Designing a nanobody against a peptidase inhibitor I78 family protein

An arginine stands out on one strand of the target site, offering a long stem to lean against and a charged tip. The target is a peptidase inhibitor I78 family protein from Pseudooceanicola, and the binder is a nanobody.

Target sequence: MKMTLGGALALMALAGCETTTTTVSQPADCGAAAMQVYLGQTFTQSMIPPGAEPVRVGGPTTAMTADFNPNRLTVLLDGEGKLEEAKCQ

Starting nanobody: QVQLVESGGGLVQAGGSLRLSCAASGYIDDSYSFGWFRQAPGKEREGVAAMSDQFGVTLYADSVKGRFTISRDKGKNTVYLQMDSLKPEDTATYYCAAIGNFVSLEDYDQWGQGTQVTVSS

A model of the two together, with the target as the first chain:
């Protein structure tokens, strides 16, 4: 039986990356681009593109949360319920 | 300022129906939106259905579309969730929630205590 002197240097080089800067260059298409065609029209839920999530809808006096989510479709309606703005935030 | 009390939960067989009620008290006008949310053990809370009379909007999670219907009786200040074609996956605690000038399947201001729905195979 041969005796083996193993070099036990298992380098777990986790150069890693704990910095999560991964998403800075992604397009901001939470569904907002598809809604631009509806600007000025009376809003209906059918205008929300499939796959848009999360979604929130508010009016002119809405106090929305201060958080920022680039994947969230934010729909703003005017006082008559017409689509005023659709954006990712 | 708005107080919400759910009722109507229970045990039902798969394929069955159940209607949840949410009695709202306090100051309520057309600017309030109402939502139903659910949470199963070990899962995150998820929005199920929401409605706003002000915006003319009703939202449903994809998993419940065609099976669940949210509605409101303004005269009774009561919001309903009619749940049809129930599946075991619908088993959860269901919460009613309310918020002003806003509708979504997330992030509401006022919450009820929850009512348990259990769907058996």
């Amino acid at each position: 039986m041969k005796m083996t002197l193993g070099g036990a240097l298992a380098l777990m080089a986790l150069a890693g990356c704990e910095t999560t800067t991964t998403t800075v260059s992604q397009p901001a298409d939470c569904g907002a681009a598809a809604m631009q065609v509806y600007l000025g029209q009376t809003f209906t839920q059918s205008m929300i593109p499939p796959g848009a999530e999360p979604v929130r809808v508010g009016g002119p006096t809405t106090a929305m949360t201060a958080d920022f989510n680039p994947n969230r479709l934010t729909v703003l309606l005017d006082g008559e319920g017409k689509l005023e703005e659709a954006k990712c935030q | 300022q708005v107080q919400l009390v759910e009722s109507g939960g229970g045990l039902v067989q798969a394929g069955g129906s159940l209607r949840l009620s949410c009695a709202a008290s306090g100051y309520i006008d057309d600017s309030y939106s109402f939502g139903w949310f659910r949470q199963a053990p070990g899962k995150e809370r998820e929005g199920v259905a929401a409605m706003s009379d002000q915006f003319g909007v009703t939202l449903y999670a994809d998993s419940v579309k065609g099976r669940f219907t949210i509605s409101r009786d303004k005269g009774k200040n009561t919001v309903y969730l009619q749940m049809d074609s129930l599946k075991p996956e619908d088993t959860a605690t269901y919460y009613c929630a309310a918020i002003g000038n806003f509708v979504s399947l997330e992030d509401y201001d006022q919450w009820g205590q929850g009512t348990q729905v259990t769907v058996s195979s």

All structures and effects on binding described here are computed predictions, not laboratory measurements. Numbering runs sequentially along each chain and follows no antibody scheme.

At the start, the binder's CDR2 loop lays Phe55 across target Val57, Gly58, Gly59 and Leu77, and its own Val57 against target Phe43. In CDR3, Asn101 meets target Thr62, Phe102 and Ser104 lean on target Arg56, and Val103 pairs backbones with target Val57. Binder Glu106 forms a salt bridge with target Arg72. Every swap is made in the binder, on the running best.

1. Problem: What do L59N in CDR2 and N101R and S104A in CDR3 do together? Solution: The variant badly underperforms the start in silico. Asn101 had a backbone hydrogen bond to target Thr62, Ser104 lay against target Arg56, and Leu59 grazed target Gln45 and Ile48. No reliable complex emerges, so the cause stays open.

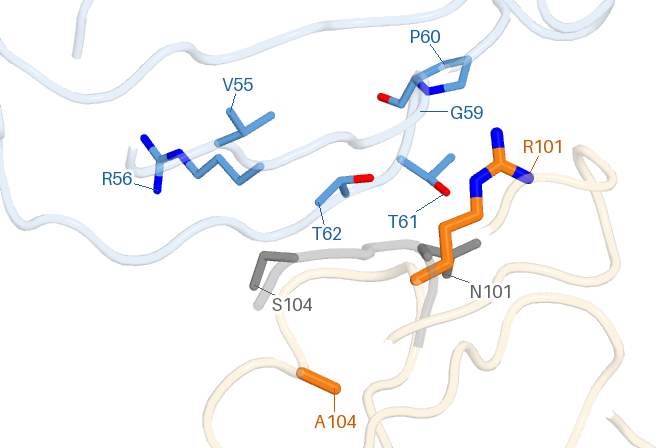
N101R and S104A are overlaid on the earlier pose near target Arg56 and Thr62, with old side chains gray, new ones orange and target residues blue. Throughout, dashed lines are the polar contacts of just the one model drawn; the discussion ignores those that don't recur across predictions.

2. Problem: How does S104E fare alone? Solution: It is predicted to be damaging. Serine rested on target Arg56, and although glutamate offers the complementary charge, the variant cannot be placed with confidence. Small size may matter more here than charge.

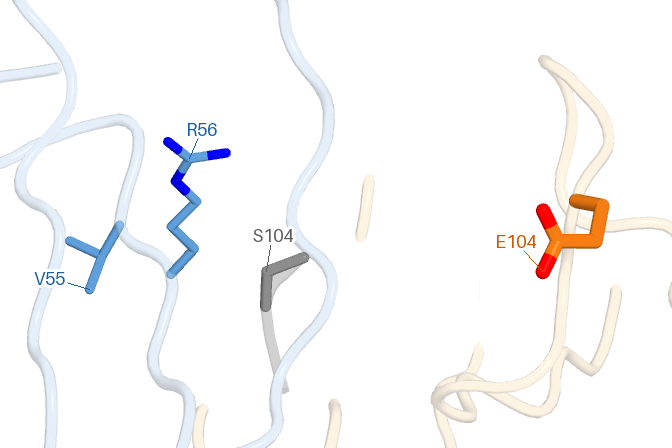
S104E is overlaid on the earlier pose beside target Val55 and Arg56.

3. Problem: What follows from F55N in CDR2? Solution: The prediction is severe damage. The ring covered target Val57, Gly58, Gly59 and Leu77, and with asparagine no dependable arrangement appears. A polar amide probably makes a poor cover for this largely nonpolar patch.

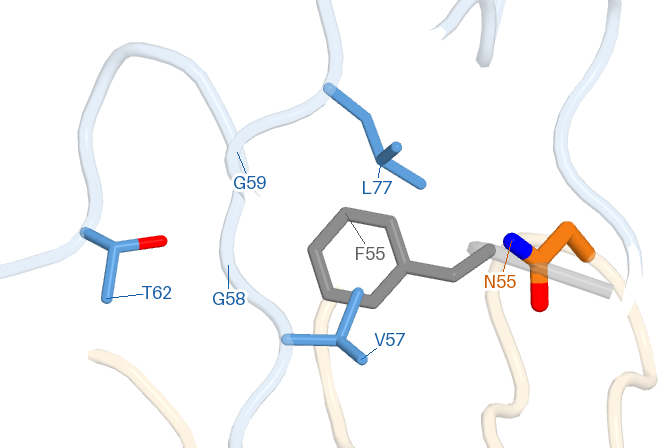
F55N is superimposed on the earlier pose near target Val57, Gly58 and Leu77.

4. Problem: And F55L, paired with N101G? Solution: This variant outperforms the start in silico and becomes the running best. Leu55 retains only target Gly58, Gly101 loses the hydrogen bond to target Thr62, and Glu106 loses its salt bridge. In exchange, Leu59 settles against target Gln45, framework Tyr60 makes a backbone hydrogen bond to the same residue, and Phe102 reaches target Val57. Smaller side chains may let the binder reseat, though neither swap can be credited alone.

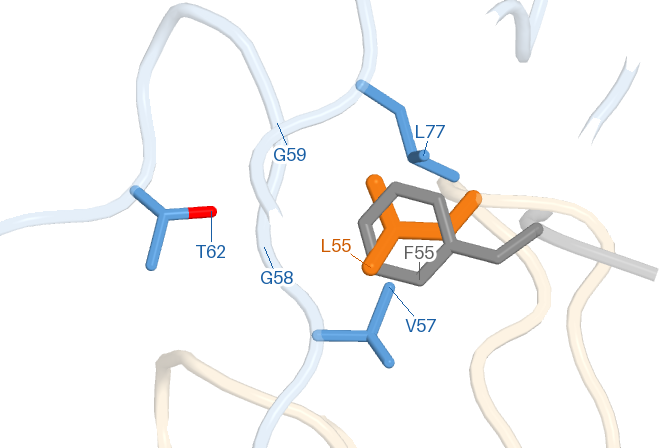
F55L is shown with target Val57, Gly58, Gly59 and Leu77.

5. Problem: Where do L59E, G101P and V103T lead? Solution: The variant underperforms heavily in silico and has no trustworthy placement. Leu59 lay on target Gln45, Gly101 brushed target Thr62, and Val103 hugged target Val57. Added polarity or proline's rigid backbone could be responsible.

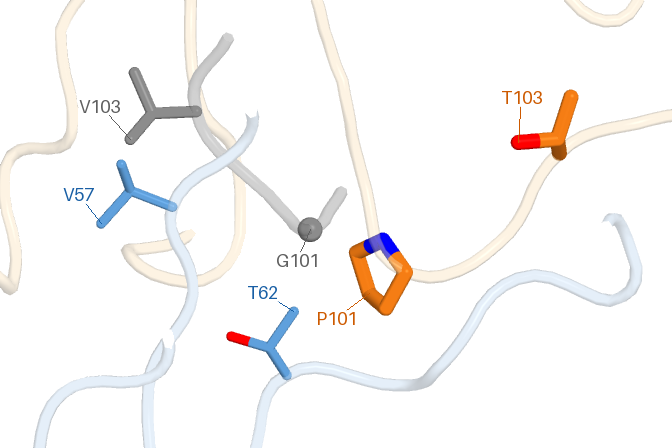
V103T and G101P are overlaid on the earlier pose by target Val57 and Thr62.

6. Problem: What about L59I with L105M in CDR3? Solution: The pair is predicted to be highly damaging. Leu59 met target Gln45, while Leu105 only skimmed target Val55. Both positions stay hydrophobic, and the contacts do not explain why the complex becomes uncertain.

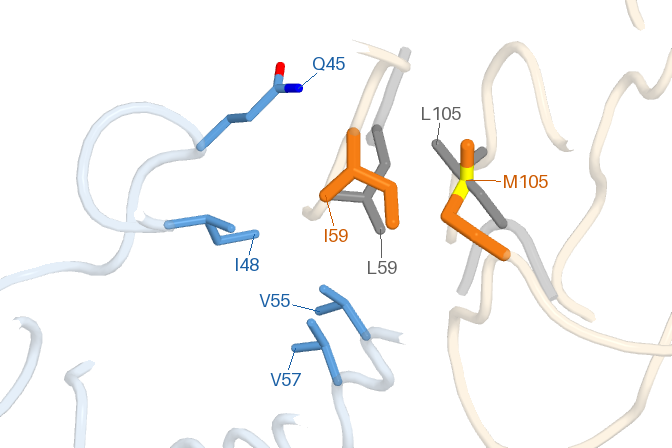
L59I and L105M appear with target Gln45, Ile48 and Val55.

7. Problem: How do V103M and E106L compare with the running best? Solution: They underperform by a wide margin in silico, leaving no credible complex. Val103 paired backbones with target Val57, and Glu106 rested on target Pro54. Leucine removes a like charge near target Glu53, but methionine may be too long for the close backbone pairing.

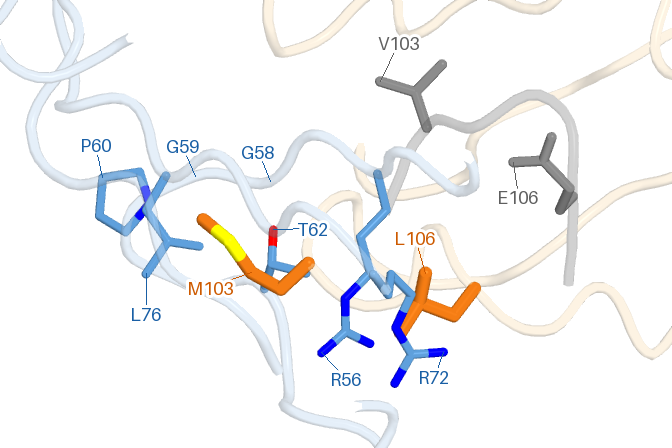
E106L and V103M are laid onto the earlier pose near target Arg56, Gly58 and Arg72.

8. Problem: What happens with L55F, F102G and L105F? Solution: Severe damage is predicted, and the binder's position becomes uncertain. Phe102 had nestled among target Arg56, Val57, Gly58, Thr62, Met64, Thr74 and Leu76. Glycine cannot fill that space, a likely cause, although the new rings at 55 and 105 may contribute.

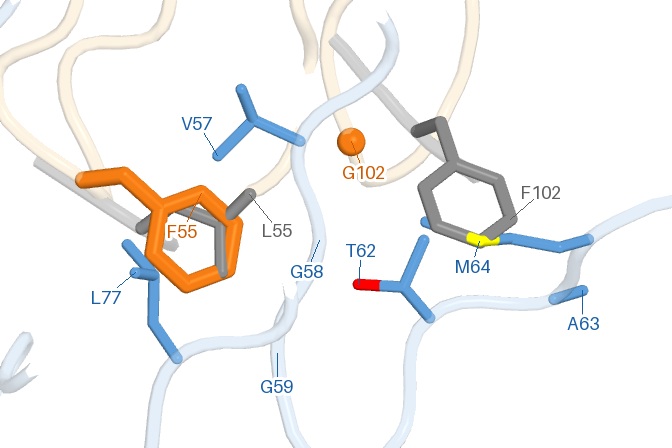
F102G and L55F are shown among target Val57, Gly58, Thr62 and Met64.

9. Problem: Does Q54E in CDR2 change anything? Solution: It is predicted to be advantageous and joins the running best. Glutamine only grazed target Thr61, whereas glutamate forms a hydrogen bond with it, plausibly because a carboxylate is the stronger acceptor.

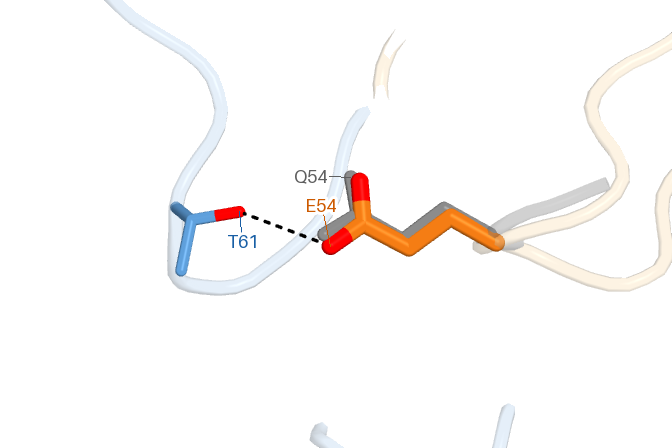
Q54E is shown beside target Thr61.

10. Problem: What comes of S33A in CDR1 with G100L and D107E in CDR3? Solution: The variant outperforms the running best in silico, and all three swaps carry forward. Asp107 had no steady contact, but the longer Glu107 lies against target Arg72 and forms a salt bridge, despite nearby target Asp67. Glu106 gains contact with target Glu53 and a hydrogen bond to the backbone of target Val55. Positions 33 and 100 hold no steady target contact before or after, though indirect contributions remain possible.

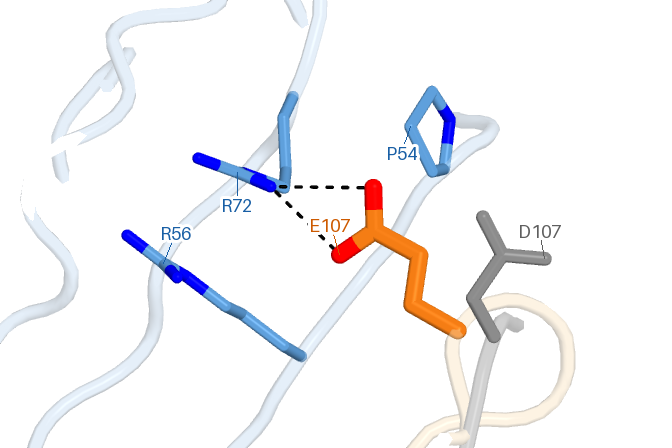
D107E appears with target Pro54, Arg56 and Arg72.

11. Problem: How does CDR2 take E54Y, L55F and L59V? Solution: The combination is predicted to be very damaging, with no reliable fit. Glu54 by now only brushed target Thr61, Leu55 sat on target Gly58, and Leu59 met target Gln45. Adjacent rings may crowd the loop, or valine may fall short of its partner.

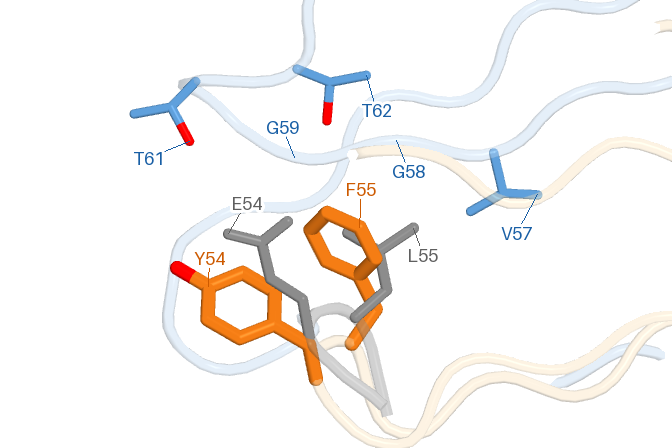
L55F and E54Y are shown near target Gly58, Gly59 and Thr61.

12. Problem: What does F102L do alone? Solution: It underperforms sharply in silico. Leucine keeps target Arg56, Thr62 and Met64 but loses target Val57, Gly58, Thr74 and Leu76. Val103 also stops packing against target Val57, and Glu107 against target Arg72. The broad ring apparently fills this space, and seats its neighbours, in a way leucine cannot.

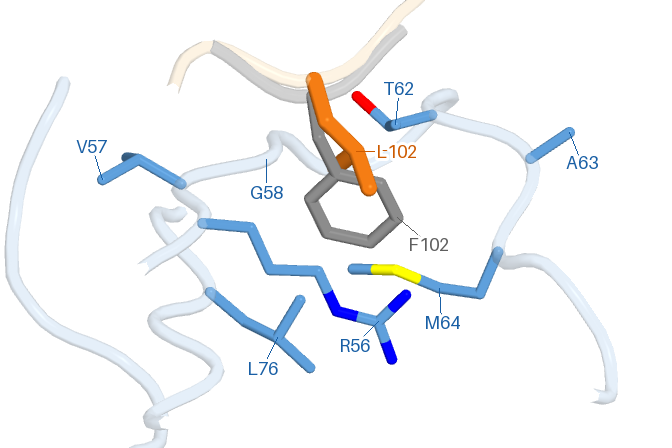
F102L is shown among target Arg56, Val57, Met64 and Leu76.

13. Problem: And S104L? Solution: This swap is predicted to be damaging. Leucine touches target Arg56 as serine did, and binder Val57 and Leu59 gain contact with target Val57. However, Val103 loses its packing there, and Glu106 lets go of target Glu53 and Val55. The extra bulk seems to shift the binder at CDR3's expense.

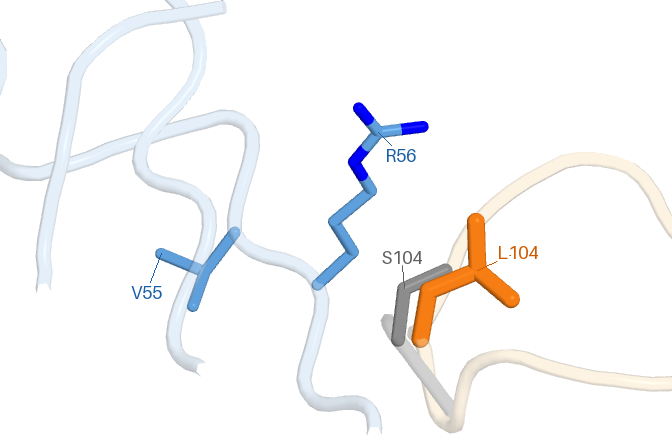
S104L appears beside target Val55 and Arg56.

14. Problem: What results from G101L, E106V and E107W? Solution: In silico the variant greatly underperforms, and no convincing complex forms. Glu106 bonded to the backbone of target Val55, and Glu107 paired with target Arg72. Their replacements lack carboxylates, which may explain the loss, though leucine at 101 is also a suspect.

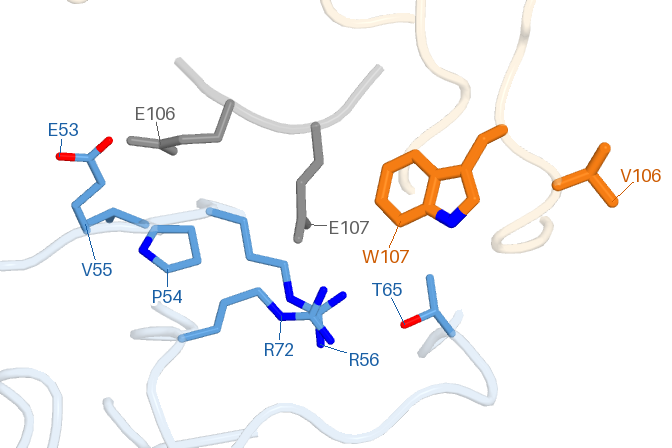
E107W and E106V are overlaid on the earlier pose near target Glu53, Val55 and Arg72.

15. Problem: How do G101Q, S104D and E106V fare? Solution: They are predicted to be strongly damaging, and the new contacts cannot be read with confidence. Valine cannot reproduce Glu106's hydrogen bond to target Val55, and glutamine removes glycine's flexibility. An acid at 104, formerly next to target Arg56, does not rescue the variant.

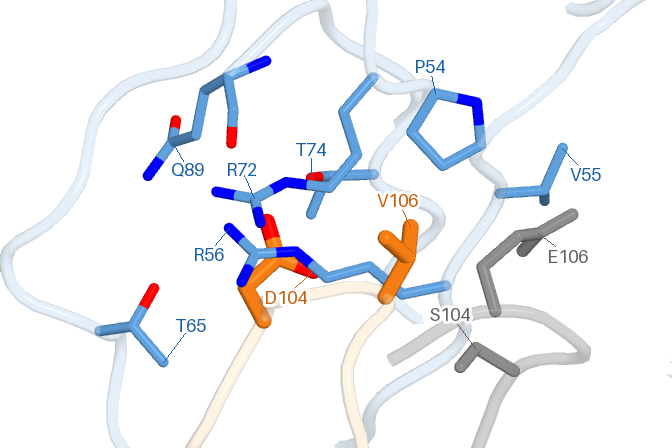
E106V and S104D are superimposed on the earlier pose by target Pro54, Val55 and Arg56.

16. Problem: What if L55F and F102G come with E107D? Solution: The variant underperforms drastically in silico and finds no settled position. The ring spanning target Arg56, Met64 and Leu76 is gone, and aspartate may be too short for target Arg72. The part played by Phe55 cannot be separated out.

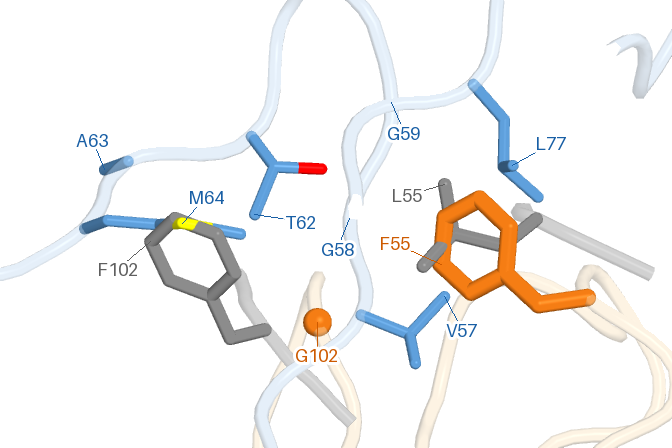
F102G and L55F appear with target Val57, Gly58, Met64 and Leu77.

17. Problem: Where do G101E, F102M and E107L take the design? Solution: Heavy damage is predicted. Glu101 gains hydrogen bonds to target Thr62 and Ala63, but Met102 holds only target Arg56 and Thr62, and Leu107 has no steady partner. The new bonds apparently cannot repay the lost packing and salt bridge.

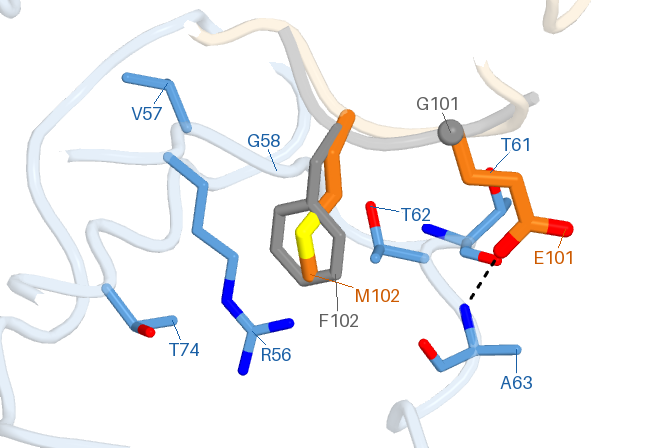
F102M and G101E are shown with target Arg56, Thr62 and Ala63.

18. Problem: What is the effect of G101R, F102V and E107K? Solution: The variant underperforms severely in silico. Arg101 gains a backbone hydrogen bond to target Thr62, but Val102 reaches only target Arg56 and Met64, and Lys107 puts positive charge beside target Arg72. Val103's packing and Glu106's hydrogen bond also go. Poor filling and repulsion probably combine.

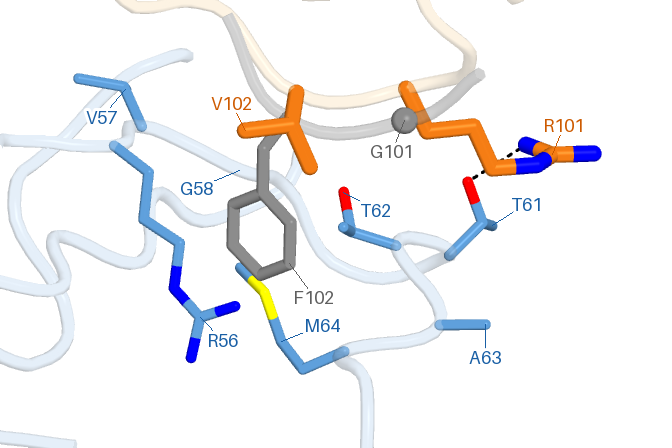
F102V and G101R appear among target Arg56, Thr62 and Met64.

The overall best is variant 10, which far outperforms the start in silico and carries S33A, Q54E, F55L, G100L, N101G and D107E.

Final nanobody: QVQLVESGGGLVQAGGSLRLSCAASGYIDDSYAFGWFRQAPGKEREGVAAMSDELGVTLYADSVKGRFTISRDKGKNTVYLQMDSLKPEDTATYYCAAILGFVSLEEYDQWGQGTQVTVSS

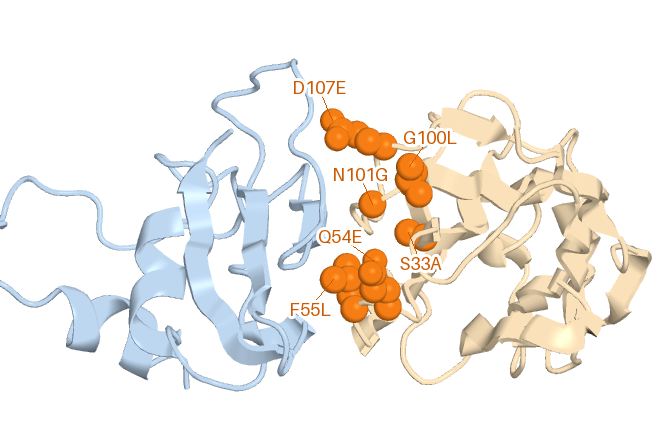
The whole final complex shows the target in pale blue and the binder in pale orange, with side chains that differ from the start as orange spheres.

So what does this target want? The predictions favor phenylalanine at binder position 102, spread from target Arg56 to Met64 and Leu76. Around it they favor glycine at 101, valine at 103 pairing backbones with target Val57, and a small serine at 104. Glutamates at 106 and 107 suit the target's Val55 backbone and Arg72, respectively. In and beside CDR2, nonpolar Leu55, Val57 and Leu59 cover target Gly58, Phe43 and Gln45, and Tyr60 adds a backbone hydrogen bond. Glutamate is favored over glutamine at 54, although its bond to target Thr61 does not persist.

Single swaps argue against trading the ring at 102 for leucine, enlarging 104, or putting a small polar residue at 55. The predictions also disfavor replacing Leu59, Gly101, Val103, Glu106 or Glu107, but less certainly, because those positions only change alongside others.